# Mutations in an antibody Fv against ribosomal protein bS20

The target is the bacterial small ribosomal subunit protein bS20: MANHASAIKRHKQSEKRRERNTSVKSTVRTAVKKVKDAVAAGKADEAKTSLSNAVSELGKAASKGVIHRNNASRKAARLSKLVNEKAK

The starting Fv comprises a heavy chain (HC) and a light chain (LC), each numbered sequentially: VH: EVQLVESGGGLVRPGRSLRLSCTVSGFTFSDYEMSWVRQAPGKGLEWISFIELTALGSTKEYAASVKGRFTISRDDSKNIAYLQMNSLKTEDTAVYYCTRNNPDPSKSFLSDPMDVWGQGTTVTVSS VL: DIQMTQSPSSLSASVGDRVTITCRTSQDVNDALAWYQQKPGKAPKLLIFDGDTLQTGVPSRFSGSGSGTVFTLTISSLQPEDFAAYYCQQIYSTPYTFGQGTRLEIK

In silico complex, binder last:
């Protein structure tokens, strides 16, 4: 009985974490896509505004443990490089 | 097409040094991180080193098994990554692969997988 | 360092079989896990990244699932070219450790 109830609890907690991770990943992907689209369209001001939001979302993802902090920093820096070189 | 070609492997005695080269083509080298991965005969894969973009400071990371003895570097103007291997030991005997880590966040990657590998170069450390 | 343990270490299977390989991590790596295929004498080839995302050009019979500390690679219907070694790798934090490998052999 206790082992069965514990297994159900662990399953429900795993599903909730997966759902949260999916939401965080989707948010980051959307933010990054906005930056990429603005760069491709030559919209420098929009690209810079979108970059700021994407960097913020990467930082939030790192705080939630979805990605490692060092990985989030590298991705933010690479996205910044893309904007600075292409959205001139 | 995208290619990574390792060279510089060979037979060396313990305690000696060897430098591996990874010549890249078919992509903008300066936009990618690079790793070295080795595989001892009959064994699995071992990640040994990583080098970040030059534009981001060329930060280097090493596995404990090689730290202090191996040095990764890159020359973006020549499209070459290097692995300097000092104080070689018999347990360093392996096929050495260079790999490209794809850091492109525009593909919504949350990690940097090793998406392109070279064919490997063999290093044998033997008395 | 994050330890990676694959199971089984080896298995034999027939063409057409469904095969499952498990990778367990000693720490939570979220979704930062990749799967590689290596044929004898060849370099590894990326199959799956971010736990469940198929690399371009990889057949749809390959799939990945899992998150956190337990991940699974599934081949839904084995083909002759699928007999190889398979490795998981965590790319959450350095050192980017690999599993010990799973050798898939023809029965």
């Amino acid at each position: 009985m206790a082992n069965h109830a514990s297994a159900i609890k662990r399953h429900k907690q795993s599903e909730k974490r997966r759902e949260r991770n999916t939401s965080v990943k989707s948010t980051v992907r959307t933010a990054v896509k906005k930056v990429k689209d603005a760069v491709a369209a030559g919209k420098a001001d929009e690209a810079k505004t979108s970059l700021s939001n994407a960097v913020s979302e990467l930082g939030k993802a790192a705080s939630k443990g979805v990605i490692h902090r060092n990985n989030a920093s590298r991705k933010a820096a690479r996205l910044s490089k893309l904007v600075n070189e292409k959205a001139k | 097409e995208v290619q990574l070609v390792e060279s510089g492997g060979g037979l060396v005695r313990p305690g000696r040094s060897l430098r591996l080269s990874c010549t890249v083509s078919g992509f903008t080298f300066s936009d990618y991180e690079m790793s070295w991965v080795r595989q001892a005969p009959g064994k699995g894969l071992e990640w040994i080193s990583f080098i970040e973009l030059t534009a981001l400071g060329s930060t280097k990371e090493y596995a404990a098994s090689v730290k202090g003895r191996f040095t990764i570097s890159r020359d973006d103007s020549k499209n070459i990554a290097y692995l300097q291997m000092n104080s070689l030991k018999t347990e360093d005997t392996a096929v050495y692969y260079c790999t490209r880590n794809n850091p492109d966040p525009s593909k919504s990657f949350l990690s940097d997988p090793m998406d392109v590998w070279g064919q490997g170069t063999t290093v044998t450390v033997s008395s | 360092d994050i330890q990676m343990t694959q199971s089984p270490s080896s298995l034999s299977a027939s063409v057409g079989d469904r095969v499952t390989i498990t990778c367990r991590t000693s720490q939570d790596v979220n979704d930062a896990l990749a799967w590689y295929q290596q044929k004898p004498g060849k370099a590894p080839k990326l199959l799956i990244f971010d736990g469940d995302t198929l690399q371009t050009g990889v057949p749809s019979r390959f799939s990945g699932s899992g998150s956190g500390t337990v991940f699974t690679l599934t081949i839904s219907s084995l083909q002759p070219e699928d007999f190889a070694a398979y490795y998981c790798q965590q790319i959450y934090s350095t050192p980017y450790t690999f599993g010990q490998g799973t050798r898939l052999e023809i029965k």

All structures and mutational effects described here come from computational prediction and have not been measured.

## HC L53K/L110P

One would expect HC L53K/L110P to bind more weakly than the reference, which is the best design so far and initially the starting Fv. In the reference, HC L53 rests against target R78, while HC L110 contacts target K25 and I67 and hydrogen-bonds through its backbone to N71. The variant cannot be placed reliably, so its contacts are unknown. Lysine may be repelled by R78, and proline may distort CDR-H3.

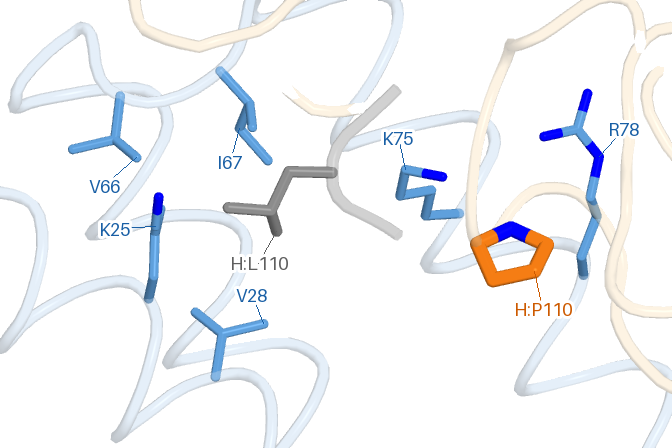
HC L110P, overlaid on the earlier pose near target K25, V28 and I67, with the old side chain gray, the new one orange and target residues blue. Dashes in these pictures mark polar contacts in a single prediction; the text counts only contacts that most of the models share.

## HC A55S/S111Y

For binding to the target, HC A55S/S111Y is predicted to be beneficial. HC S55 lies against target K81, as the alanine did. In CDR-H3, HC S111 only grazes target N71 and K75, whereas the longer tyrosine hydrogen-bonds to the backbone of target V66. LC Y92 gains bonds to target G65 and N71, while HC S106 and L110 each lose one. The new anchor on the target loop may help, although this pair alone cannot establish that. Both mutations enter the reference.

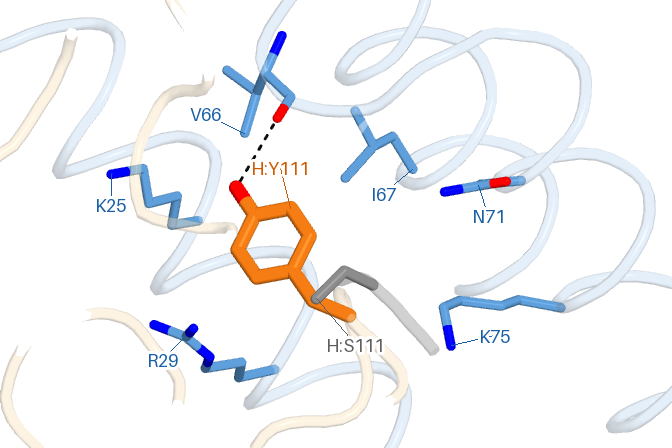
HC S111Y among target K25, V66, I67 and N71.

## HC L56I

The HC L56I variant looks, in the model, like a better binder than the reference. Leucine at this CDR-H2 position touches target A77 and R78; isoleucine keeps both and adds R74. Its branching nearer the backbone presumably fits the nonpolar stems of these arginines better. The HC K107 backbone also gains a hydrogen bond to target R29. The mutation is carried forward.

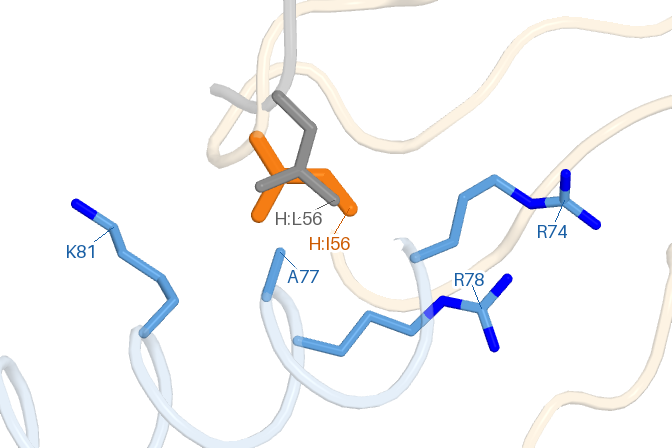
HC L56I beside target R74, A77 and R78.

## HC L53T with LC N30G

Compared with the reference, HC L53T with LC N30G is expected to bind much more weakly. HC L53 covers part of target R78, and LC N30, in CDR-L1, touches target V66. Neither replacement keeps a stable contact, probably because both are too short. With two contacts removed together, the cost cannot be apportioned.

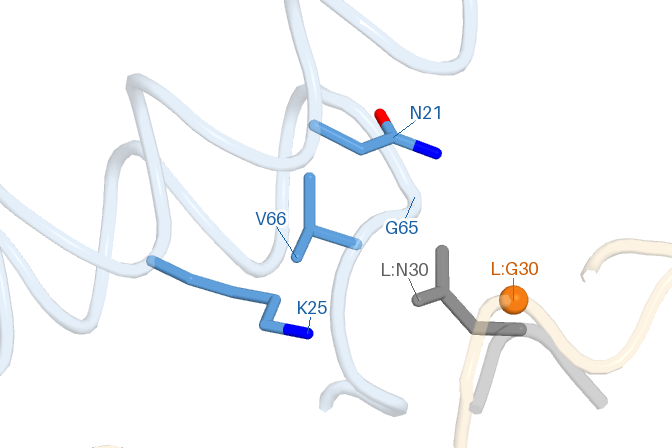
LC N30G near target N21, G65 and V66.

## LC N30D

LC N30D is predicted to be strongly detrimental to binding. The aspartate leaves target V66 to form a salt bridge with K25, and the Fv shifts on the target. HC L53 loses target R78, HC K107 loses R29, and LC Y92 loses I67. A charge that seems well matched to this basic protein thus appears to draw the binder out of a better arrangement.

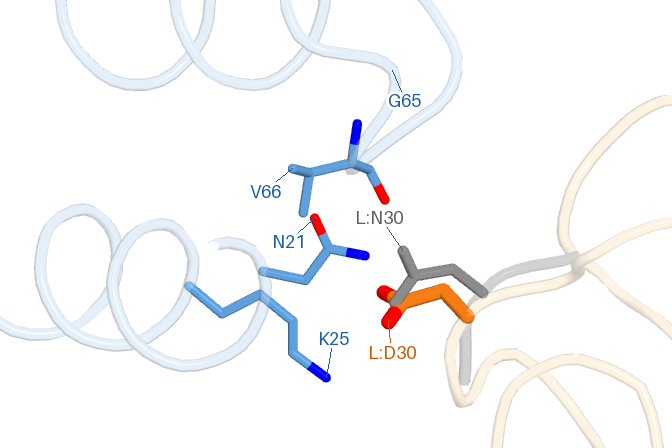
LC N30D with target N21, K25 and V66.

## HC E33D/I56K

HC E33D/I56K looks like a far worse binder than the reference in the prediction. HC E33, in CDR-H1, forms salt bridges with target R74 and R78, but the shorter aspartate reaches only R78. HC K56 gives up the isoleucine's contacts with target R74, A77 and R78, plausibly because a positive side chain is unwelcome among arginines. Both mutations therefore loosen the hold on R74.

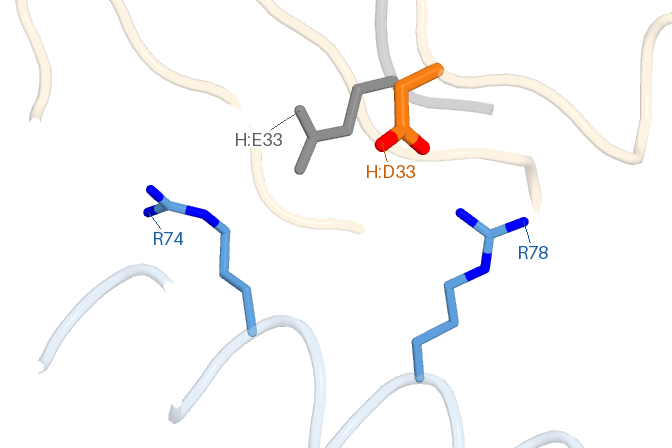
HC E33D facing target R74 and R78.

## HC F50W/D112Y

One would expect HC F50W/D112Y to bind less tightly than the reference. Tryptophan turns the marginal contact of HC F50 with target R74 into proper packing. At HC 112, however, salt bridges to target K75 and R78 become hydrogen bonds from a neutral tyrosine. The lost charge pairing may outweigh the added surface, though neither mutation is tested alone.

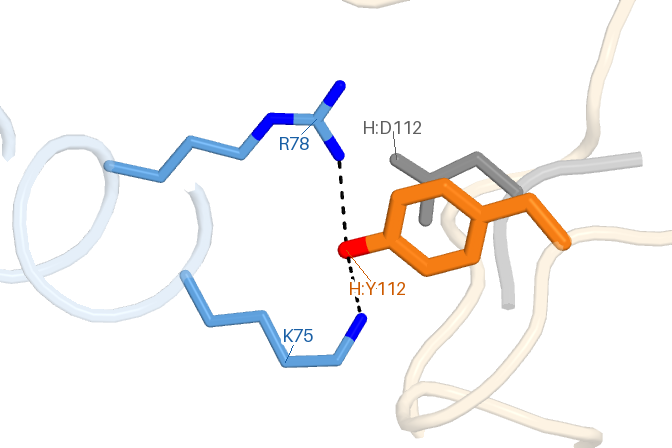
HC D112Y with target K75 and R78.

## LC N30W/D31Y

The predicted effect of LC N30W/D31Y on binding is severely detrimental. LC W30 extends the asparagine's contact with target V66 to R17, N21 and G65. LC Y31 trades the salt bridge to target K25 for packing on N21 and a hydrogen bond to T22, while LC D50 takes over K25. Since the interface gains contacts, these do not readily explain the result; two large rings may simply fit poorly here.

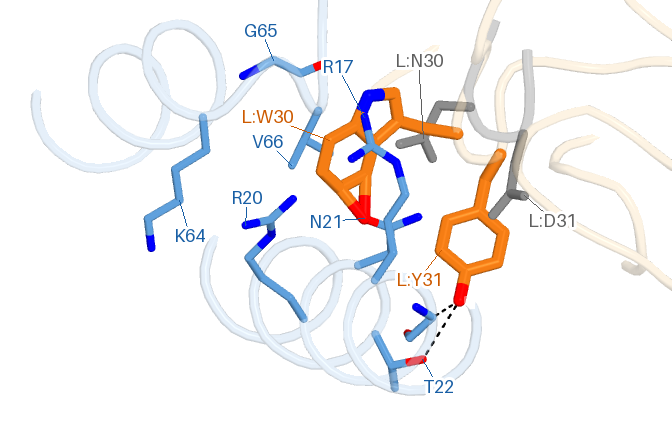
LC N30W/D31Y amid target R17, N21, T22, G65 and V66.

## HC S108P/Y111G

As modelled, HC S108P/Y111G appears to be a much poorer binder than the reference. Proline loses the faint contact of HC S108 with target R29, and glycine removes the hydrogen bond from HC Y111 to the target V66 backbone. Their neighbours also suffer, with HC F109 leaving target V32 and HC L110 leaving V28. Stiffening one position while freeing another may reshape CDR-H3.

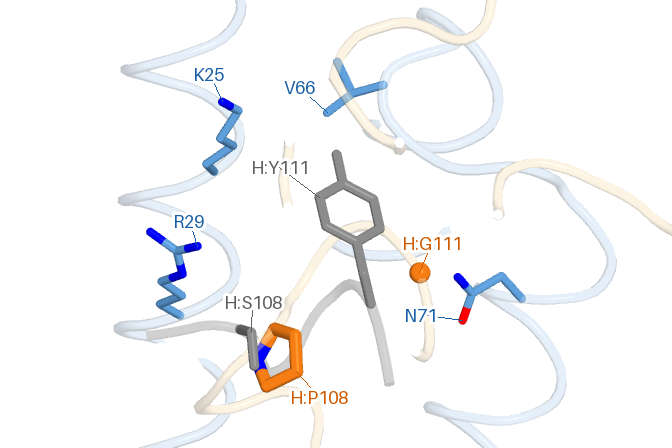
HC S108P/Y111G near target K25, R29 and V66.

## HC I56V with LC Y92R

HC I56V with LC Y92R is expected to bind far less tightly than the reference. Valine, one carbon smaller than isoleucine, retains target A77 but loses R74 and R78. In CDR-L3, arginine preserves the tyrosine's bond to the target G65 backbone and its contact with H68, but loses I67. Both sites give up nonpolar packing, which new hydrogen bonds from LC N30 apparently cannot offset.

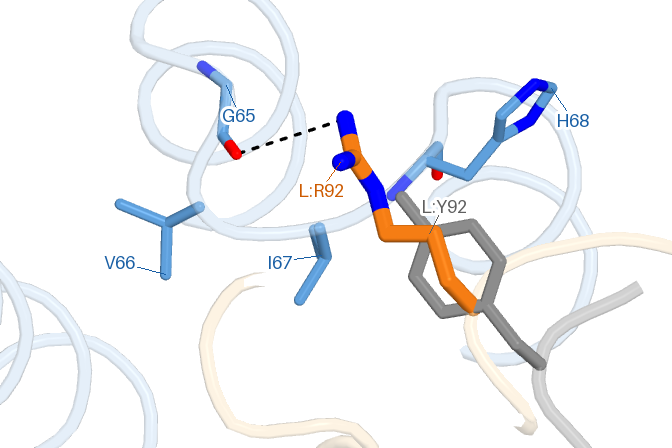
LC Y92R against target G65, I67 and H68.

## HC Y111S

For binding to the target, HC Y111S is computed to be detrimental. Restoring the serine removes the bond to the target V66 backbone, and the residue instead bonds through its own backbone to target K75. HC F109 loses target V32 and K75, although other HC contacts form. This single reversion shows that the tyrosine contributes in its own right, probably by reaching the target loop.

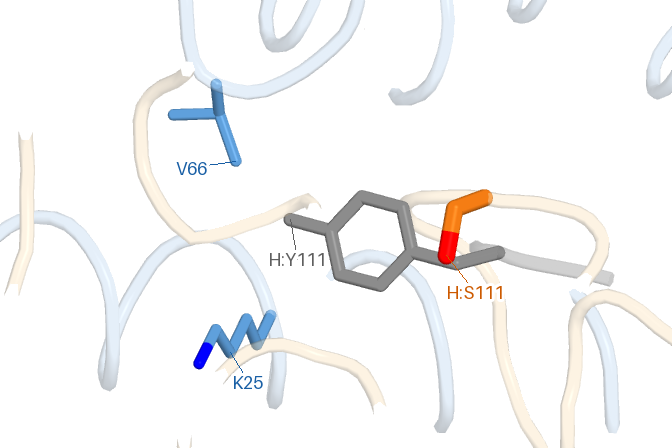
HC Y111S with target K25 and V66.

## HC L53R/L110V

The HC L53R/L110V variant looks like a substantially worse binder than the reference in the model. No dependable pose emerges to show what replaces the contacts of HC L53 with target R78, or of HC L110 with target K25, V28, I67 and N71. As with L53K/L110P, a positive charge beside R78 accompanies a smaller residue at HC 110, and either could be responsible.

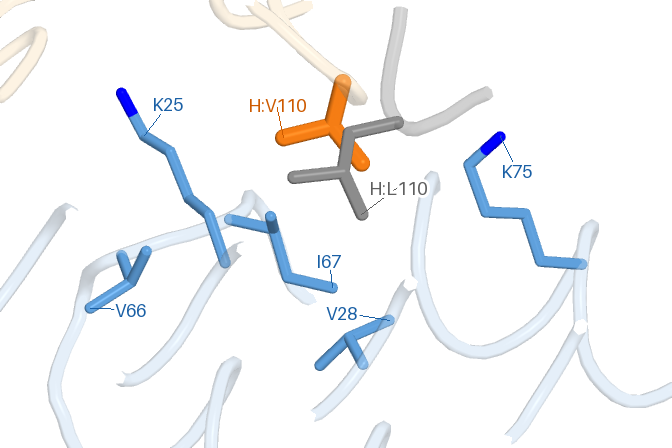
HC L110V near target K25, V28 and I67.

## LC Y92K

One would expect LC Y92K to bind much more weakly than the reference. The tyrosine lies across target I67 and H68 and bonds to the G65 backbone, whereas the lysine variant has no well-defined placement. Consistent with the arginine variant, this suggests that a flexible, positive side chain is a poor substitute for a ring on this loop.

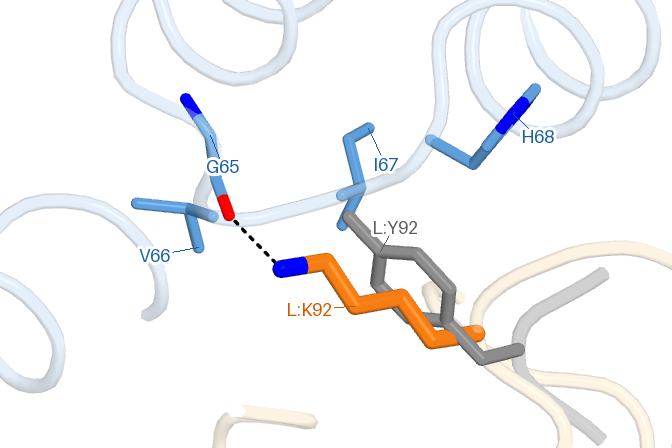
LC Y92K beside target G65, I67 and H68.

## LC D31N/Y92F

LC D31N/Y92F is predicted to be unfavourable for binding. Neutralizing LC D31 reduces its salt bridge with target K25 to a glancing contact. Phenylalanine keeps the packing on target I67 and H68 but, lacking the hydroxyl, loses the bond to G65. Each mutation removes a polar interaction, and their separate costs are unresolved.

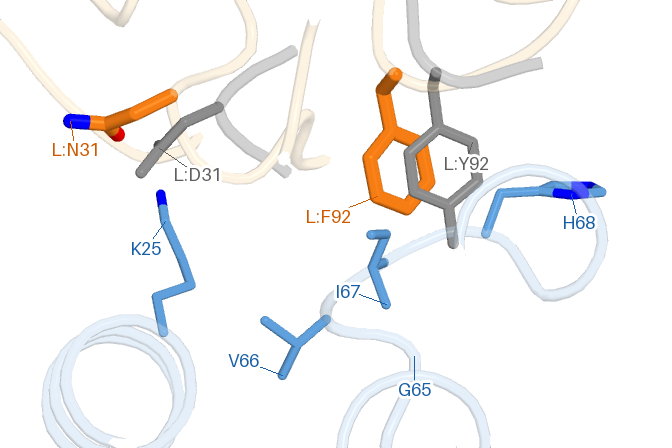
LC D31N/Y92F with target K25, G65, I67 and H68.

## HC L110F with LC N30S

In the prediction, HC L110F with LC N30S looks like a far better binder than the reference. Phenylalanine keeps the leucine's contacts with target K25, V28 and I67 and adds R29, though the backbone bond to N71 is lost. LC S30 still touches target V66 and now hydrogen-bonds to its backbone and to N21. HC P103 and P105 gain backbone bonds to target K75 and R29, respectively, as HC F109 loses contacts. Fuller packing and a compact polar residue may both contribute, and the two mutations join the reference together.

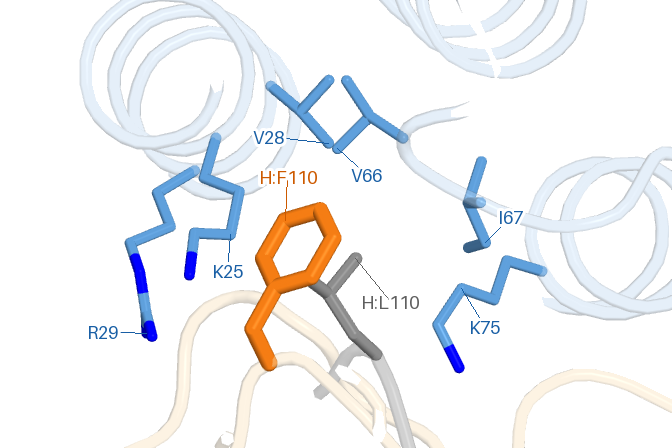
HC L110F among target K25, V28, R29 and I67.

## HC F110M with LC D50S

Relative to this new reference, HC F110M with LC D50S is expected to bind much more weakly. Methionine returns to the leucine's contact pattern, regaining the bond to target N71 but losing R29. In CDR-L2, serine abolishes the salt bridge from LC D50 to the same arginine. Withdrawing two partners from target R29 is a plausible cause.

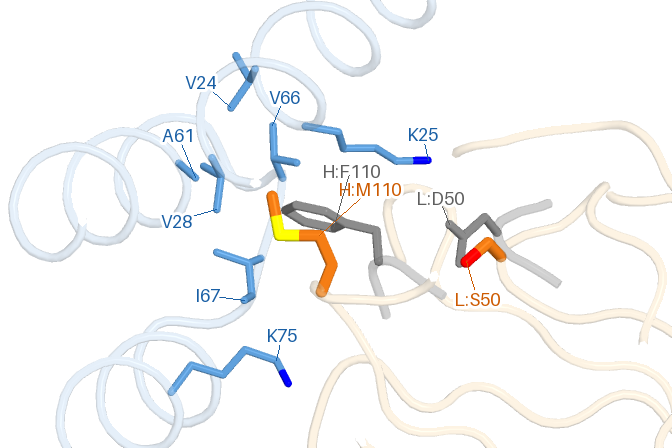
HC F110M with LC D50S, shown with target K25, V28 and I67.

## HC S106G with LC D28S

For binding, HC S106G with LC D28S is predicted to be highly detrimental. HC S106 touches target V32 and hydrogen-bonds to K36, while LC D28 forms a salt bridge with target R17. Neither replacement holds a contact, and HC I56 also slips from target R74 and R78. These distant anchors may steady the whole interface, though their individual importance is unknown.

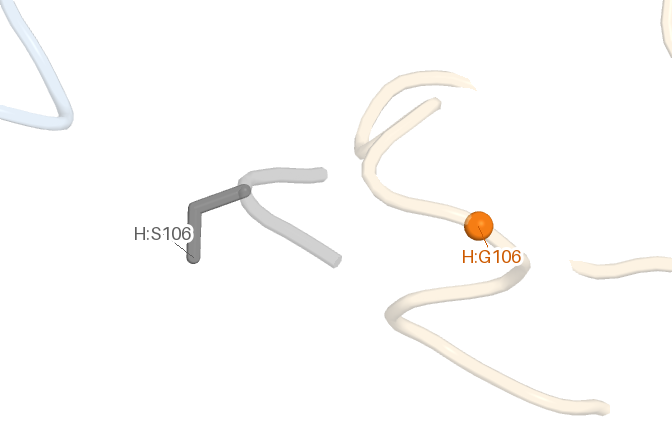
HC S106G, with the old binder overlaid on the new pose and no target residue near enough to draw.

## HC S55W/N102Q

HC S55W/N102Q looks, by computation, like a much worse binder than the reference. HC S55 only brushes target K81, whereas tryptophan packs against both R78 and K81. Neither residue at HC 102 engages the target consistently. Elsewhere, HC I56 loses target R74, HC P103 loses K75, and HC D104 loses its packing on K36. The bulky ring or an altered CDR-H3 could be responsible, but the contacts do not distinguish them.

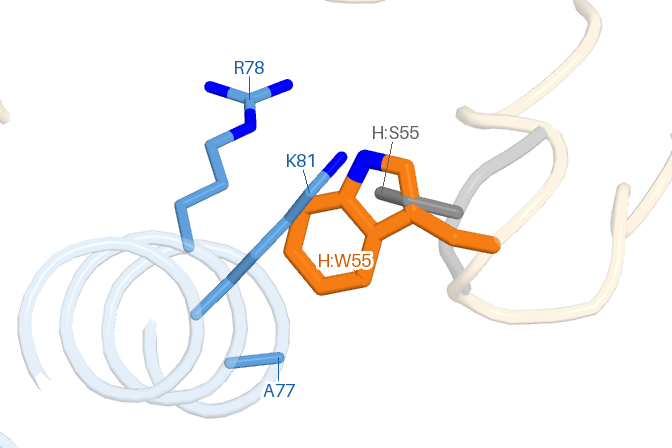
HC S55W near target A77, R78 and K81, with the old binder overlaid on the new pose.

## The final design and the target's preferences

The best design carries HC A55S/L56I/L110F/S111Y and LC N30S. It has a confidently modelled interface and is predicted to bind far better than the starting Fv.

Its sequence is: VH: EVQLVESGGGLVRPGRSLRLSCTVSGFTFSDYEMSWVRQAPGKGLEWISFIELTSIGSTKEYAASVKGRFTISRDDSKNIAYLQMNSLKTEDTAVYYCTRNNPDPSKSFFYDPMDVWGQGTTVTVSS VL: DIQMTQSPSSLSASVGDRVTITCRTSQDVSDALAWYQQKPGKAPKLLIFDGDTLQTGVPSRFSGSGSGTVFTLTISSLQPEDFAAYYCQQIYSTPYTFGQGTRLEIK

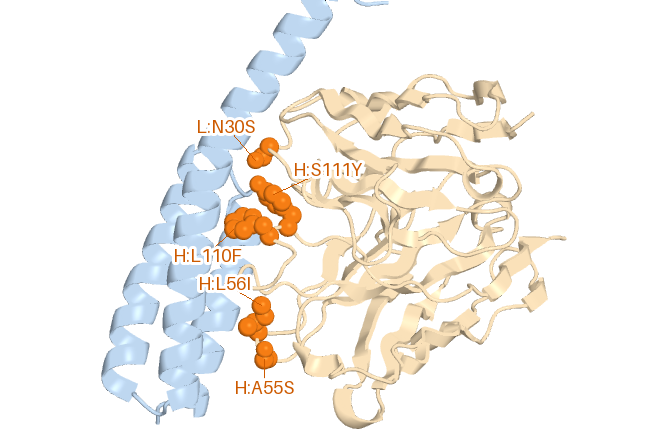
The final complex, with the target pale blue, the binder pale orange and the mutated side chains as orange spheres.

On this basic target, the predictions favour acidic residues that meet specific charges: HC E33 and E52 at target R74, HC D104 at K36 and R78, HC D112 at K75, and LC D28, D31 and D50 at R17, K25 and R29, respectively. They also favour nonpolar packing, with HC L53 and I56 along the target helix bearing R74 to R78, and HC F110 between target K25, V28, R29 and I67. The target loop from G65 to H68 suits tyrosines at HC 111 and LC 92 and a small, neutral serine at LC 30, all bonding to its backbone, while HC S106 holds target K36.

The predictions disfavour lysine at LC 92 and aspartate at LC 30, despite the latter's new salt bridge. Evidence from paired mutations also argues against positive charges at HC 53 and 56, shortening or neutralizing the acidic anchors, proline at HC 108 or 110, and large rings at HC 55 or LC 30 and 31. Added contacts appear useful only when the existing interface can accommodate them.